The target is the HTH-type transcriptional regulator SarZ from Flavobacteriales.

Target sequence: MIAFSEHLCFKTYAVSRYITGLYKPYLDEISLTYPQYLVMLVLWENGEMNISKIGEYLHLDNGTLTPLLKRMEKNGLLSRNRSMDDERVVLINLTEDGKVLKEQTKHIPEAVQSCFPLNGEKKKELMNTLDEILLAQNQSEI

Starting minibinder sequence: HKTKFEQAAELMKEIFKEAKEGGEKDPNNFSDEIEDRLTDAYDLIDDEDYIFLFQFYKNYYLRNQ

Predicted complex (target, then binder):
């Protein structure tokens, strides 16, 4: 018999691979990786942001994000500039190409959701549970 | 011969070890020198592998130490 904890760990892994895999055919058409797409979602929603704030949304360190953002800058999707007020702050802005790319992605959330049939109440409950886990991760440092 | 993943892993291990020894313990505020070397490792592998290795070596070298 498989223990309950083994079922949870496996199911989490399988669901994560399944959901992120649903994005791949759409993201390949616009030459984005899934982590790059997540960065774009944050910037499309919020506009100019410093790198640390993007990291808070994505649960990633600046050191993790920096090479990914440099590649996205080289690809013409965003610019990276040090703040005039504090040179330690790196500000991220979408380019015009990055802004207009959003229109080519508007169908993606609905298309992916149609392949992942979770009703609204169950989806809300799952999101709340995941948020609790992610909050505990952020509060583990002392 | 070493794969790209193995090359990146060895490079990132060395980077994090040197960062710790040099007193750079905040992965949100690495020096430009460290960030440039991390970019070299990033260029060897895909985004998901880079994110994995970063988290692994951060936890090994920087967290709780």
């Amino acid at each position: 018999m498989i223990a309950f904890s083994e079922h949870l760990c496996f199911k989490t892994y399988a669901v994560s691979r399944y959901i992120t895999g649903l994005y791949k055919p759409y993201l390949d058409e616009i030459s984005l990786t899934y982590p790059q797409y997540l960065v774009m979602l944050v910037l499309w929603e919020n506009g100019e942001m410093n790198i640390s704030k993007i990291g808070e949304y994505l649960h990633l360190d600046n050191g993790t994000l920096t090479p990914l953002l440099k590649r996205m800058e080289k690809n013409g999707l965003l610019s990276r500039n040090r703040s005039m007020d504090d040179e330690r702050v790196v500000l991220i802005n979408l380019t015009e190409d990055g802004k207009v790319l959003k229109e080519q992605t508007k169908h993606i959330p609905e298309a992916v959701q149609s392949c992942f049939p979770l009703n609204g109440e169950k989806k809300k409950e799952l999101m709340n549970t995941l948020d609790e886990i992610l909050l505990a991760q952020n509060q583990s440092e002392i | 011969h070493k794969t790209k993943f193995e090359q990146a892993a060895e490079l990132m291990k060395e980077i994090f070890k040197e960062a710790k020894e040099g007193g750079e313990k905040d992965p949100n505020n690495f020096s430009d020198e460290i960030e440039d070397r991390l970019t070299d490792a990033y260029d060897l592998i895909d985004d998901e592998d880079y994110i994995f290795l970063f988290q692994f070596y951060k936890n090994y070298y920087l967290r709780n130490q």

All structures are predicted, and the effects of substitutions are inferred from a computed assessment of the interface, not measured.

Variant 1 makes D47Q and Y50F in helix 3 of the starting binder, the initial reference. D47 hydrogen-bonds to target T33 and contacts target P35 and L68, while Y50 lies against target T64 and P67 and hydrogen-bonds to the backbone of target G63. Predicted affinity decreases sharply, and no reliable binding mode emerges. Removing the tyrosine hydroxyl or the aspartate charge may release a polar anchor, but the effects cannot be separated.

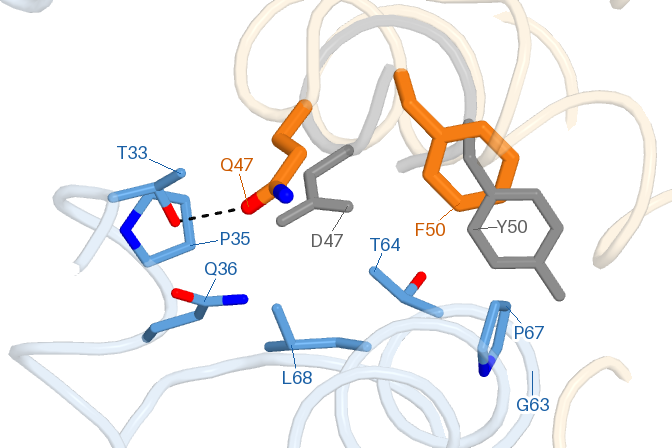
Binder D47Q and Y50F (old side chains gray, new orange) with target residues (blue) including T33, P35, G63 and T64. Each close-up shows one of several predicted models, with close polar atoms joined by dashes; some don't hold up in repeat predictions, and the text doesn't count them.

Variant 2 combines N29L, L38W and D47S. Loop residue N29 hydrogen-bonds to target R88, L38 in helix 2 grazes target G63 and P67, and D47 bonds to target T33. The variant scores far below the reference and cannot be placed with confidence. Replacement of D47 is common to this result and the previous one, although a bulky tryptophan could also crowd the interface.

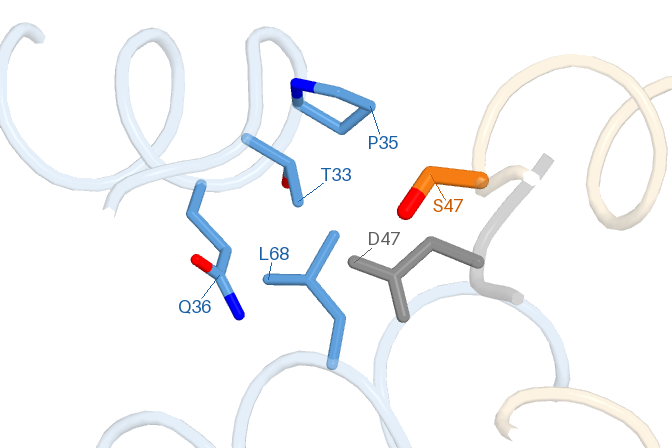
Binder D47S with target T33, P35, Q36 and L68.

Variant 3 carries E48D and F54L in helix 3, where E48 rests on target P35 and F54 covers target D61, G63 and T64. Predicted binding is greatly reduced. The pose is too uncertain to assign contacts, but leucine may be a poor replacement for a flat ring over this glycine-containing surface.

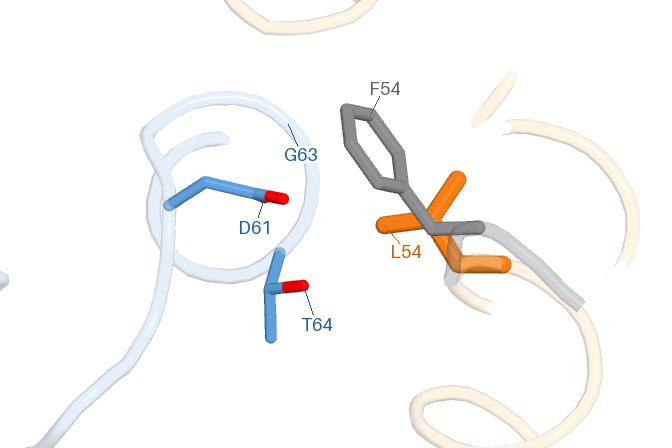
Binder F54L with target D61, G63 and T64.

Variant 4 introduces E35S, I51L and F54M. E35 in helix 2 lightly touches target T66 and K70, I51 contacts target P35 and T64, and F54 spans target D61, G63 and T64. This design underperforms in silico. S35 remains marginal, L51 keeps only target P35, and M54 keeps only target T64. Thinner packing by helix 3 probably outweighs new hydrogen bonds elsewhere to target Q36 and R71.

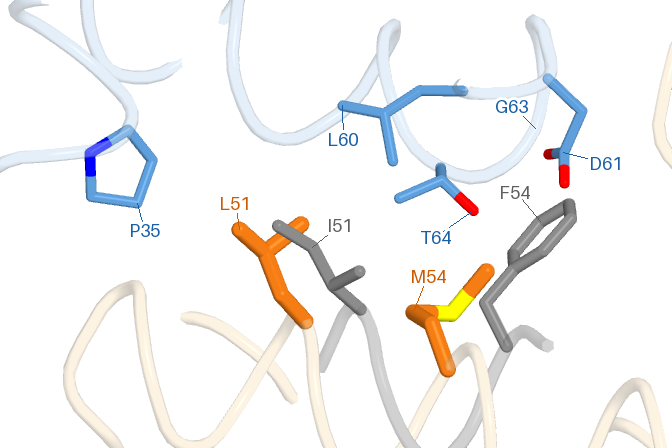
Binder I51L and F54M with target P35, L60, D61, G63 and T64.

In variant 5, D32E and D36F replace helix 2 aspartates that form salt bridges with target R82 and K70, respectively. Predicted binding is essentially unchanged, and the reference is kept. Neither new residue makes a persistent contact, and binder T39 loses its hydrogen bond to target K70. These polar pairs appear to contribute little, perhaps because water competes for them.

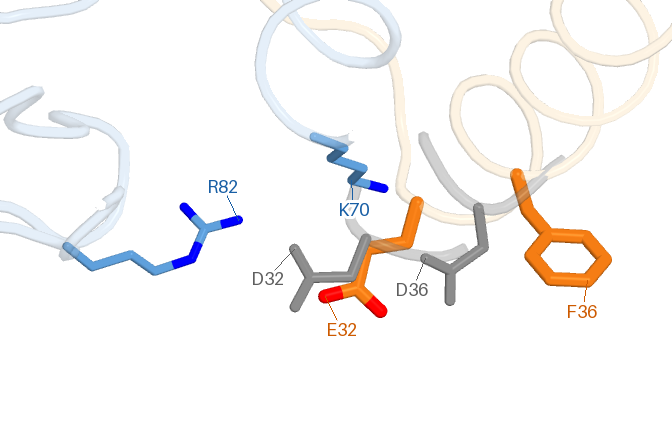
Binder D32E and D36F with target K70 and R82.

Variant 6 pairs N29Q with K58R. N29 hydrogen-bonds to target R88, and K58 in helix 3 lies against target D61 in a salt bridge. The variant scores about level with the reference and is not adopted. R58 preserves the bridge, suggesting that either cation serves. The bond to target R88 disappears at little apparent cost, as do the links from binder D32 and T39 to target R82 and K70.

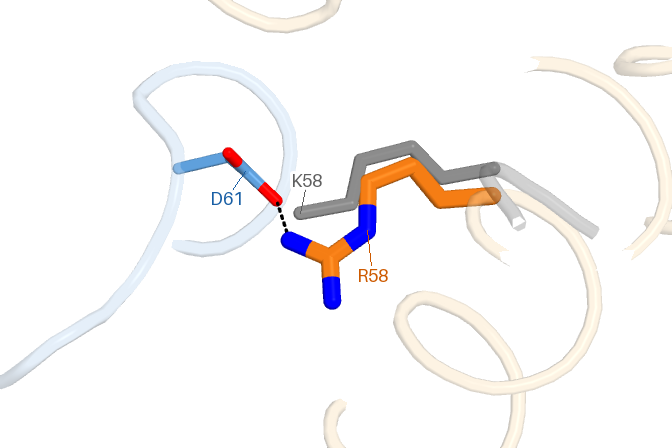
Binder K58R with target D61.

Variant 7 makes Q55E and K58H around target D61, which Q55 only brushes and K58 engages by charge. It is a poorer predicted binder. H58 offers a hydrogen bond in place of the salt bridge, and E55 brings a carboxylate close to the target aspartate. Weaker attraction and added repulsion are both plausible causes.

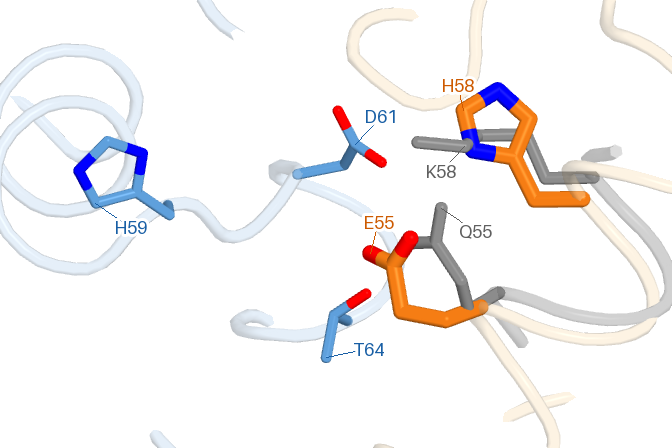
Binder Q55E and K58H with target H59, D61 and T64.

Variant 8 combines Y42F, Q55D and K58E. Y42 in helix 2 sits against target P67, L68 and R71, while Q55 grazes target D61 and K58 pairs with it. Predicted affinity decreases. F42 retains the packing and adds a backbone hydrogen bond to target R71, and D55 makes no lasting contact. E58 places a negative charge beside target D61, which also loses contact with binder F54, so the charge reversal is the likeliest cause.

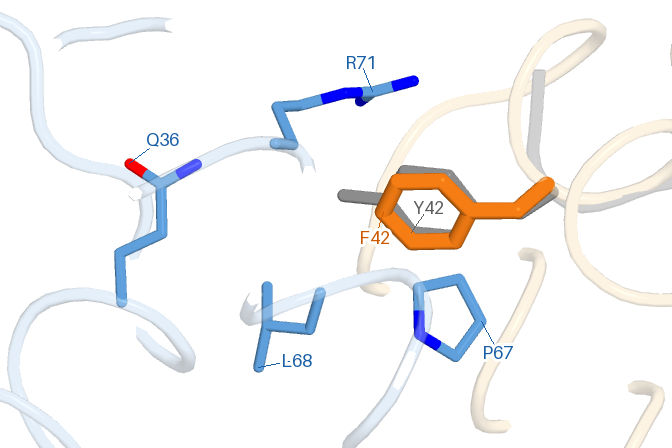
Binder Y42F with target Q36, P67, L68 and R71.

Variant 9 carries D46S and F54Y. Loop residue D46 has no stable target contact, whereas F54 covers target D61, G63 and T64. The variant outperforms the starting design in silico and becomes the reference, with both substitutions carried forward. Y54 keeps the ring's packing and adds a hydrogen bond to target D61. Binder D47 gains a bond to target Q36, and binder K58 keeps its salt bridge but loses its packing. Because S46 remains unengaged, the tyrosine hydroxyl is the more likely source of the gain, though it is not tested alone.

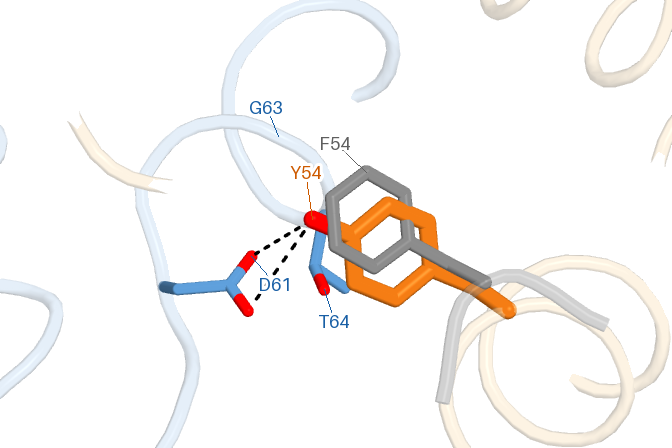
Binder F54Y with target D61, G63 and T64.

Variant 10 introduces E35F and Y54A. E35 barely reaches target T66, and Y54 both covers and hydrogen-bonds to the target D61 region. Predicted binding is strongly reduced. F35 now contacts target N62 and T66, but A54 reaches only target T64. The added packing seems unable to offset the loss of the ring and its hydroxyl.

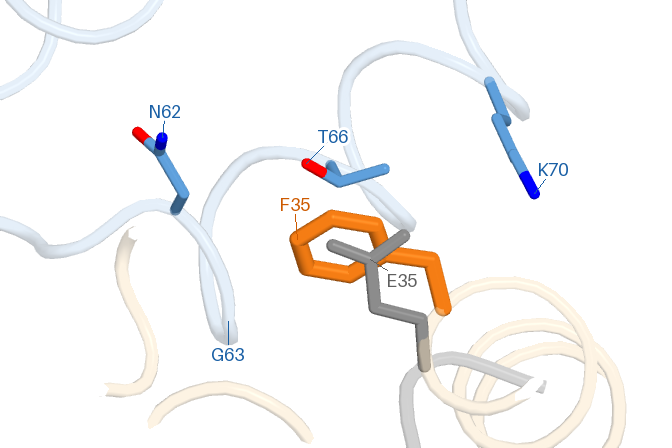
Binder E35F with target N62, G63, T66 and K70.

Variant 11 makes Y42M, E48A and Y54S. Y42 contacts target P67, L68 and R71, E48 touches target P35, and Y54 lies over target D61, G63 and T64. It scores below the reference. M42 keeps the same partners, A48 loses contact, and the salt bridge from binder D43 to target R71 disappears. S54 hydrogen-bonds to target T64 but no longer reaches target D61 or G63, again suggesting that a small side chain leaves this patch poorly covered.

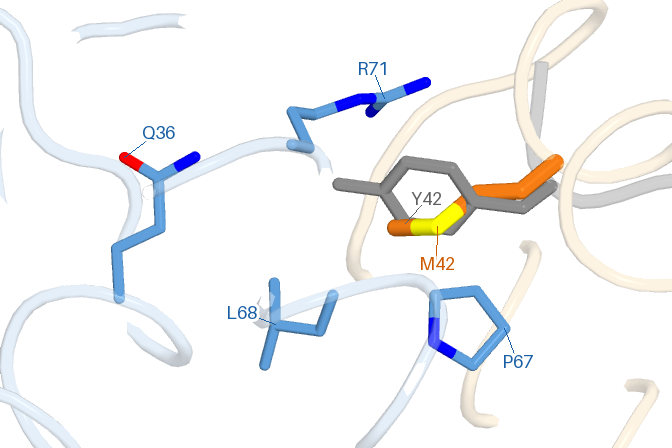
Binder Y42M with target Q36, P67, L68 and R71.

Variant 12 alters the binder loop before helix 2 with P27K and N28Y. P27 rests on target D61 and shares a backbone hydrogen bond with target G63, while N28 and target N62 hydrogen-bond to each other's backbones. The result is a much poorer predicted binder. K27 has no persistent contact, and Y28 leaves target N62 for target D61 and I142. The rigid proline and compact asparagine probably hold the loop in register with the target backbone.

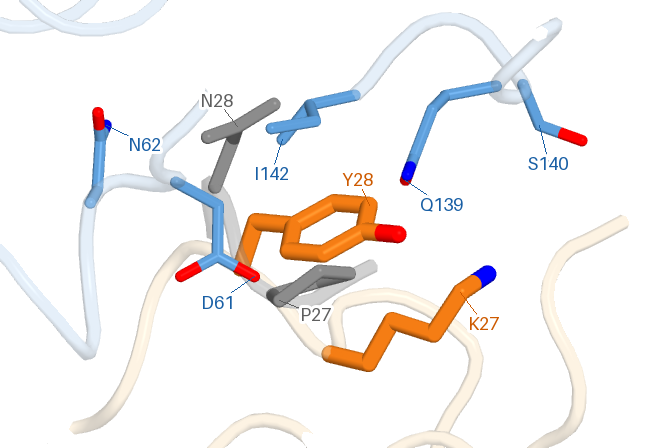
Binder P27K and N28Y with target D61, N62, Q139, S140 and I142.

Variant 13 places E35Y and Y42A in helix 2, where E35 skims target T66 and Y42 contacts target P67, L68 and R71. Predicted affinity increases, and both substitutions enter the reference. Y35 lies across target N62, G63 and T66. A42 still touches target P67, the backbones of A42 and binder I45 bond to target R71, and binder T39 settles on target P67 and K70, although binder P27 loses its backbone bond. A larger residue at 35 and a smaller one at 42 may together seat the helix more closely. The similar packing of F35 in variant 10 may have been masked by Y54A.

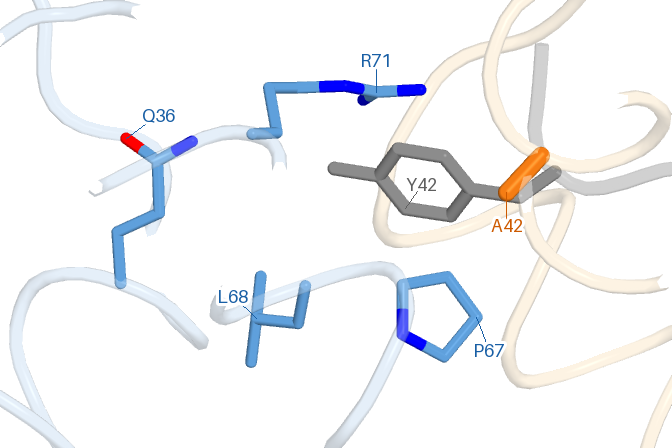
Binder Y42A with target Q36, P67, L68 and R71.

Variant 14 pairs E48I with Y54L. E48 contacts target P35, and Y54 engages target D61, G63 and T64. The design underperforms by a wide margin in silico, with no dependable pose. This echoes variant 3 and points to the missing ring, although both variants also alter binder position 48.

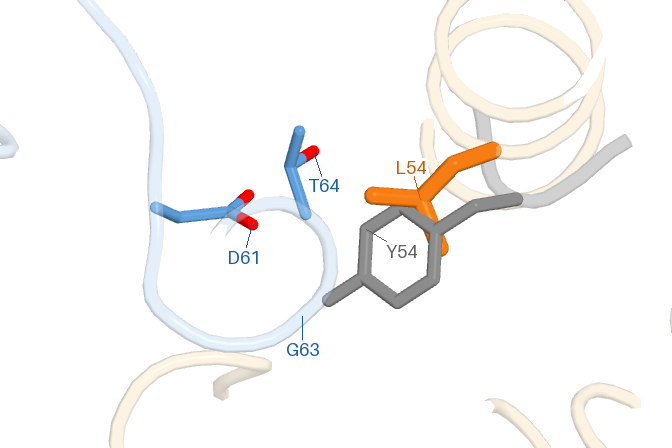
Binder Y54L with target D61, G63 and T64.

Variant 15 makes R63K and Q65D at the binder's C-terminal end, where neither residue holds a steady target contact in the reference. Predicted affinity stays about the same, and neither substitution is retained. K63 and D65 are likewise unengaged, consistent with this end lying outside the main interface.

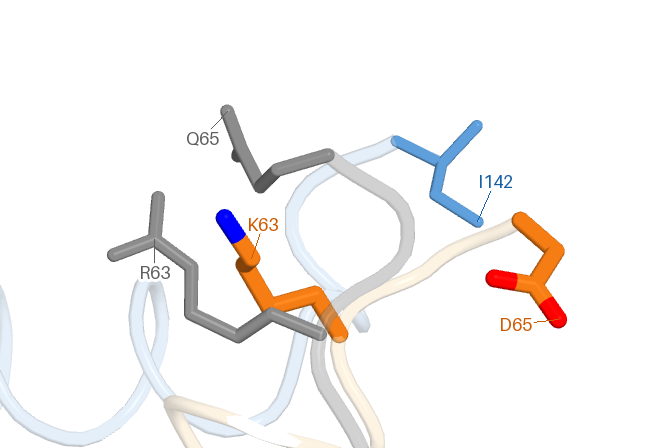
Binder R63K and Q65D with target I142.

Variant 16 combines D32E, Y35T and Y54L. D32 forms a salt bridge with target R82, Y35 covers target N62, G63 and T66, and Y54 covers target D61, G63 and T64. It scores far below the reference, and its placement is uncertain. Since D32E is tolerated in variant 5, removal of the aromatic rings is the more probable cause.

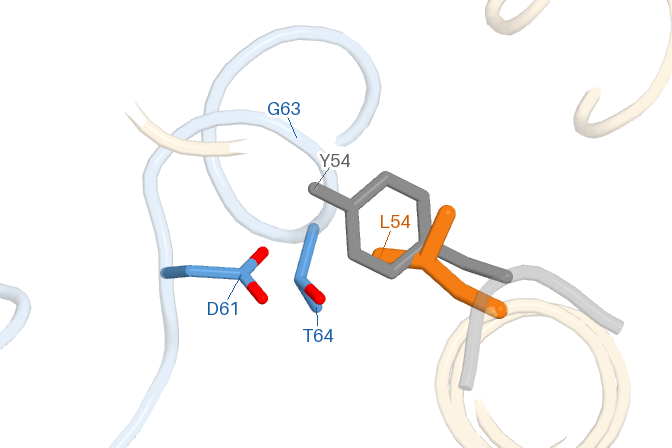
Binder Y54L beside target D61, G63 and T64.

Variant 17 carries P27V and K58Q. Both old residues meet target D61, P27 through packing and K58 through a salt bridge. Predicted affinity decreases steeply. V27 still touches the aspartate, Q58 hydrogen-bonds to it, and binder I45 loses its backbone bond to target R71. These modest changes do not fully explain so large a drop, though lost charge and a more flexible loop may both contribute.

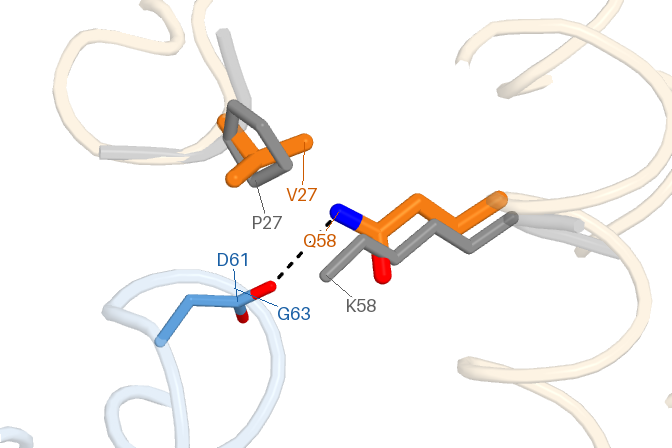
Binder P27V and K58Q with target D61 and G63.

Variant 18 introduces M12L, T39V and I51M. M12 in helix 1 has no stable target contact, T39 lies against target P67 and K70, and I51 contacts target P35 and T64. Predicted binding is improved, and all three substitutions are kept. L12 stays out of contact, V39 retains the threonine's partners, and M51 extends its packing to target L60. Binder L38 and D47 gain packing against target G63 and R71, respectively, while binder D36 loses its salt bridge to target K70. Broader nonpolar contact probably explains the gain, but no single substitution can be credited.

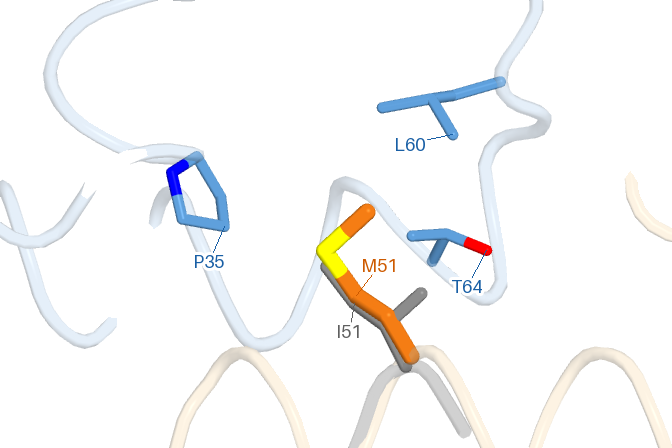
Binder I51M with target P35, L60 and T64.

Variant 18 is the best design overall. It carries M12L, E35Y, T39V, Y42A, D46S, I51M and F54Y, has a confidently modelled interface, and is a far better predicted binder than the starting design.

Final sequence: HKTKFEQAAELLKEIFKEAKEGGEKDPNNFSDEIYDRLVDAADLISDEDYMFLYQFYKNYYLRNQ

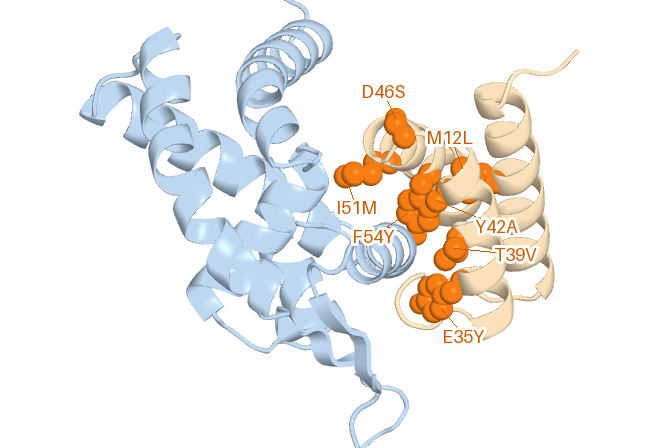
The final complex, with the target in pale blue, the binder in pale orange and side chains that differ from the start as orange spheres.

The predictions favor a binder that covers the target from L60 to R71, with particular attention to target D61, G63 and T64. Binder position 54 calls for an aromatic ring, preferably a tyrosine that can also hydrogen-bond to target D61; every variant with leucine, methionine, alanine or serine there scores lower. Position 58 favors lysine or arginine, and acidic residues at 55 and 58 are best avoided near that aspartate. Binder P27 and N28 in the loop, and D47 and Y50 in helix 3, appear worth preserving for their shape and hydrogen bonds, although each is only changed alongside other residues.

Around these anchors, the best-scoring combination has tyrosine at binder position 35, valine at 39, a small alanine at 42, and a methionine at 51 that reaches target L60 while keeping target P35 and T64. The polar contacts of binder positions 29, 32 and 36 seem dispensable, and the changes tried at the C-terminal end have little computed effect.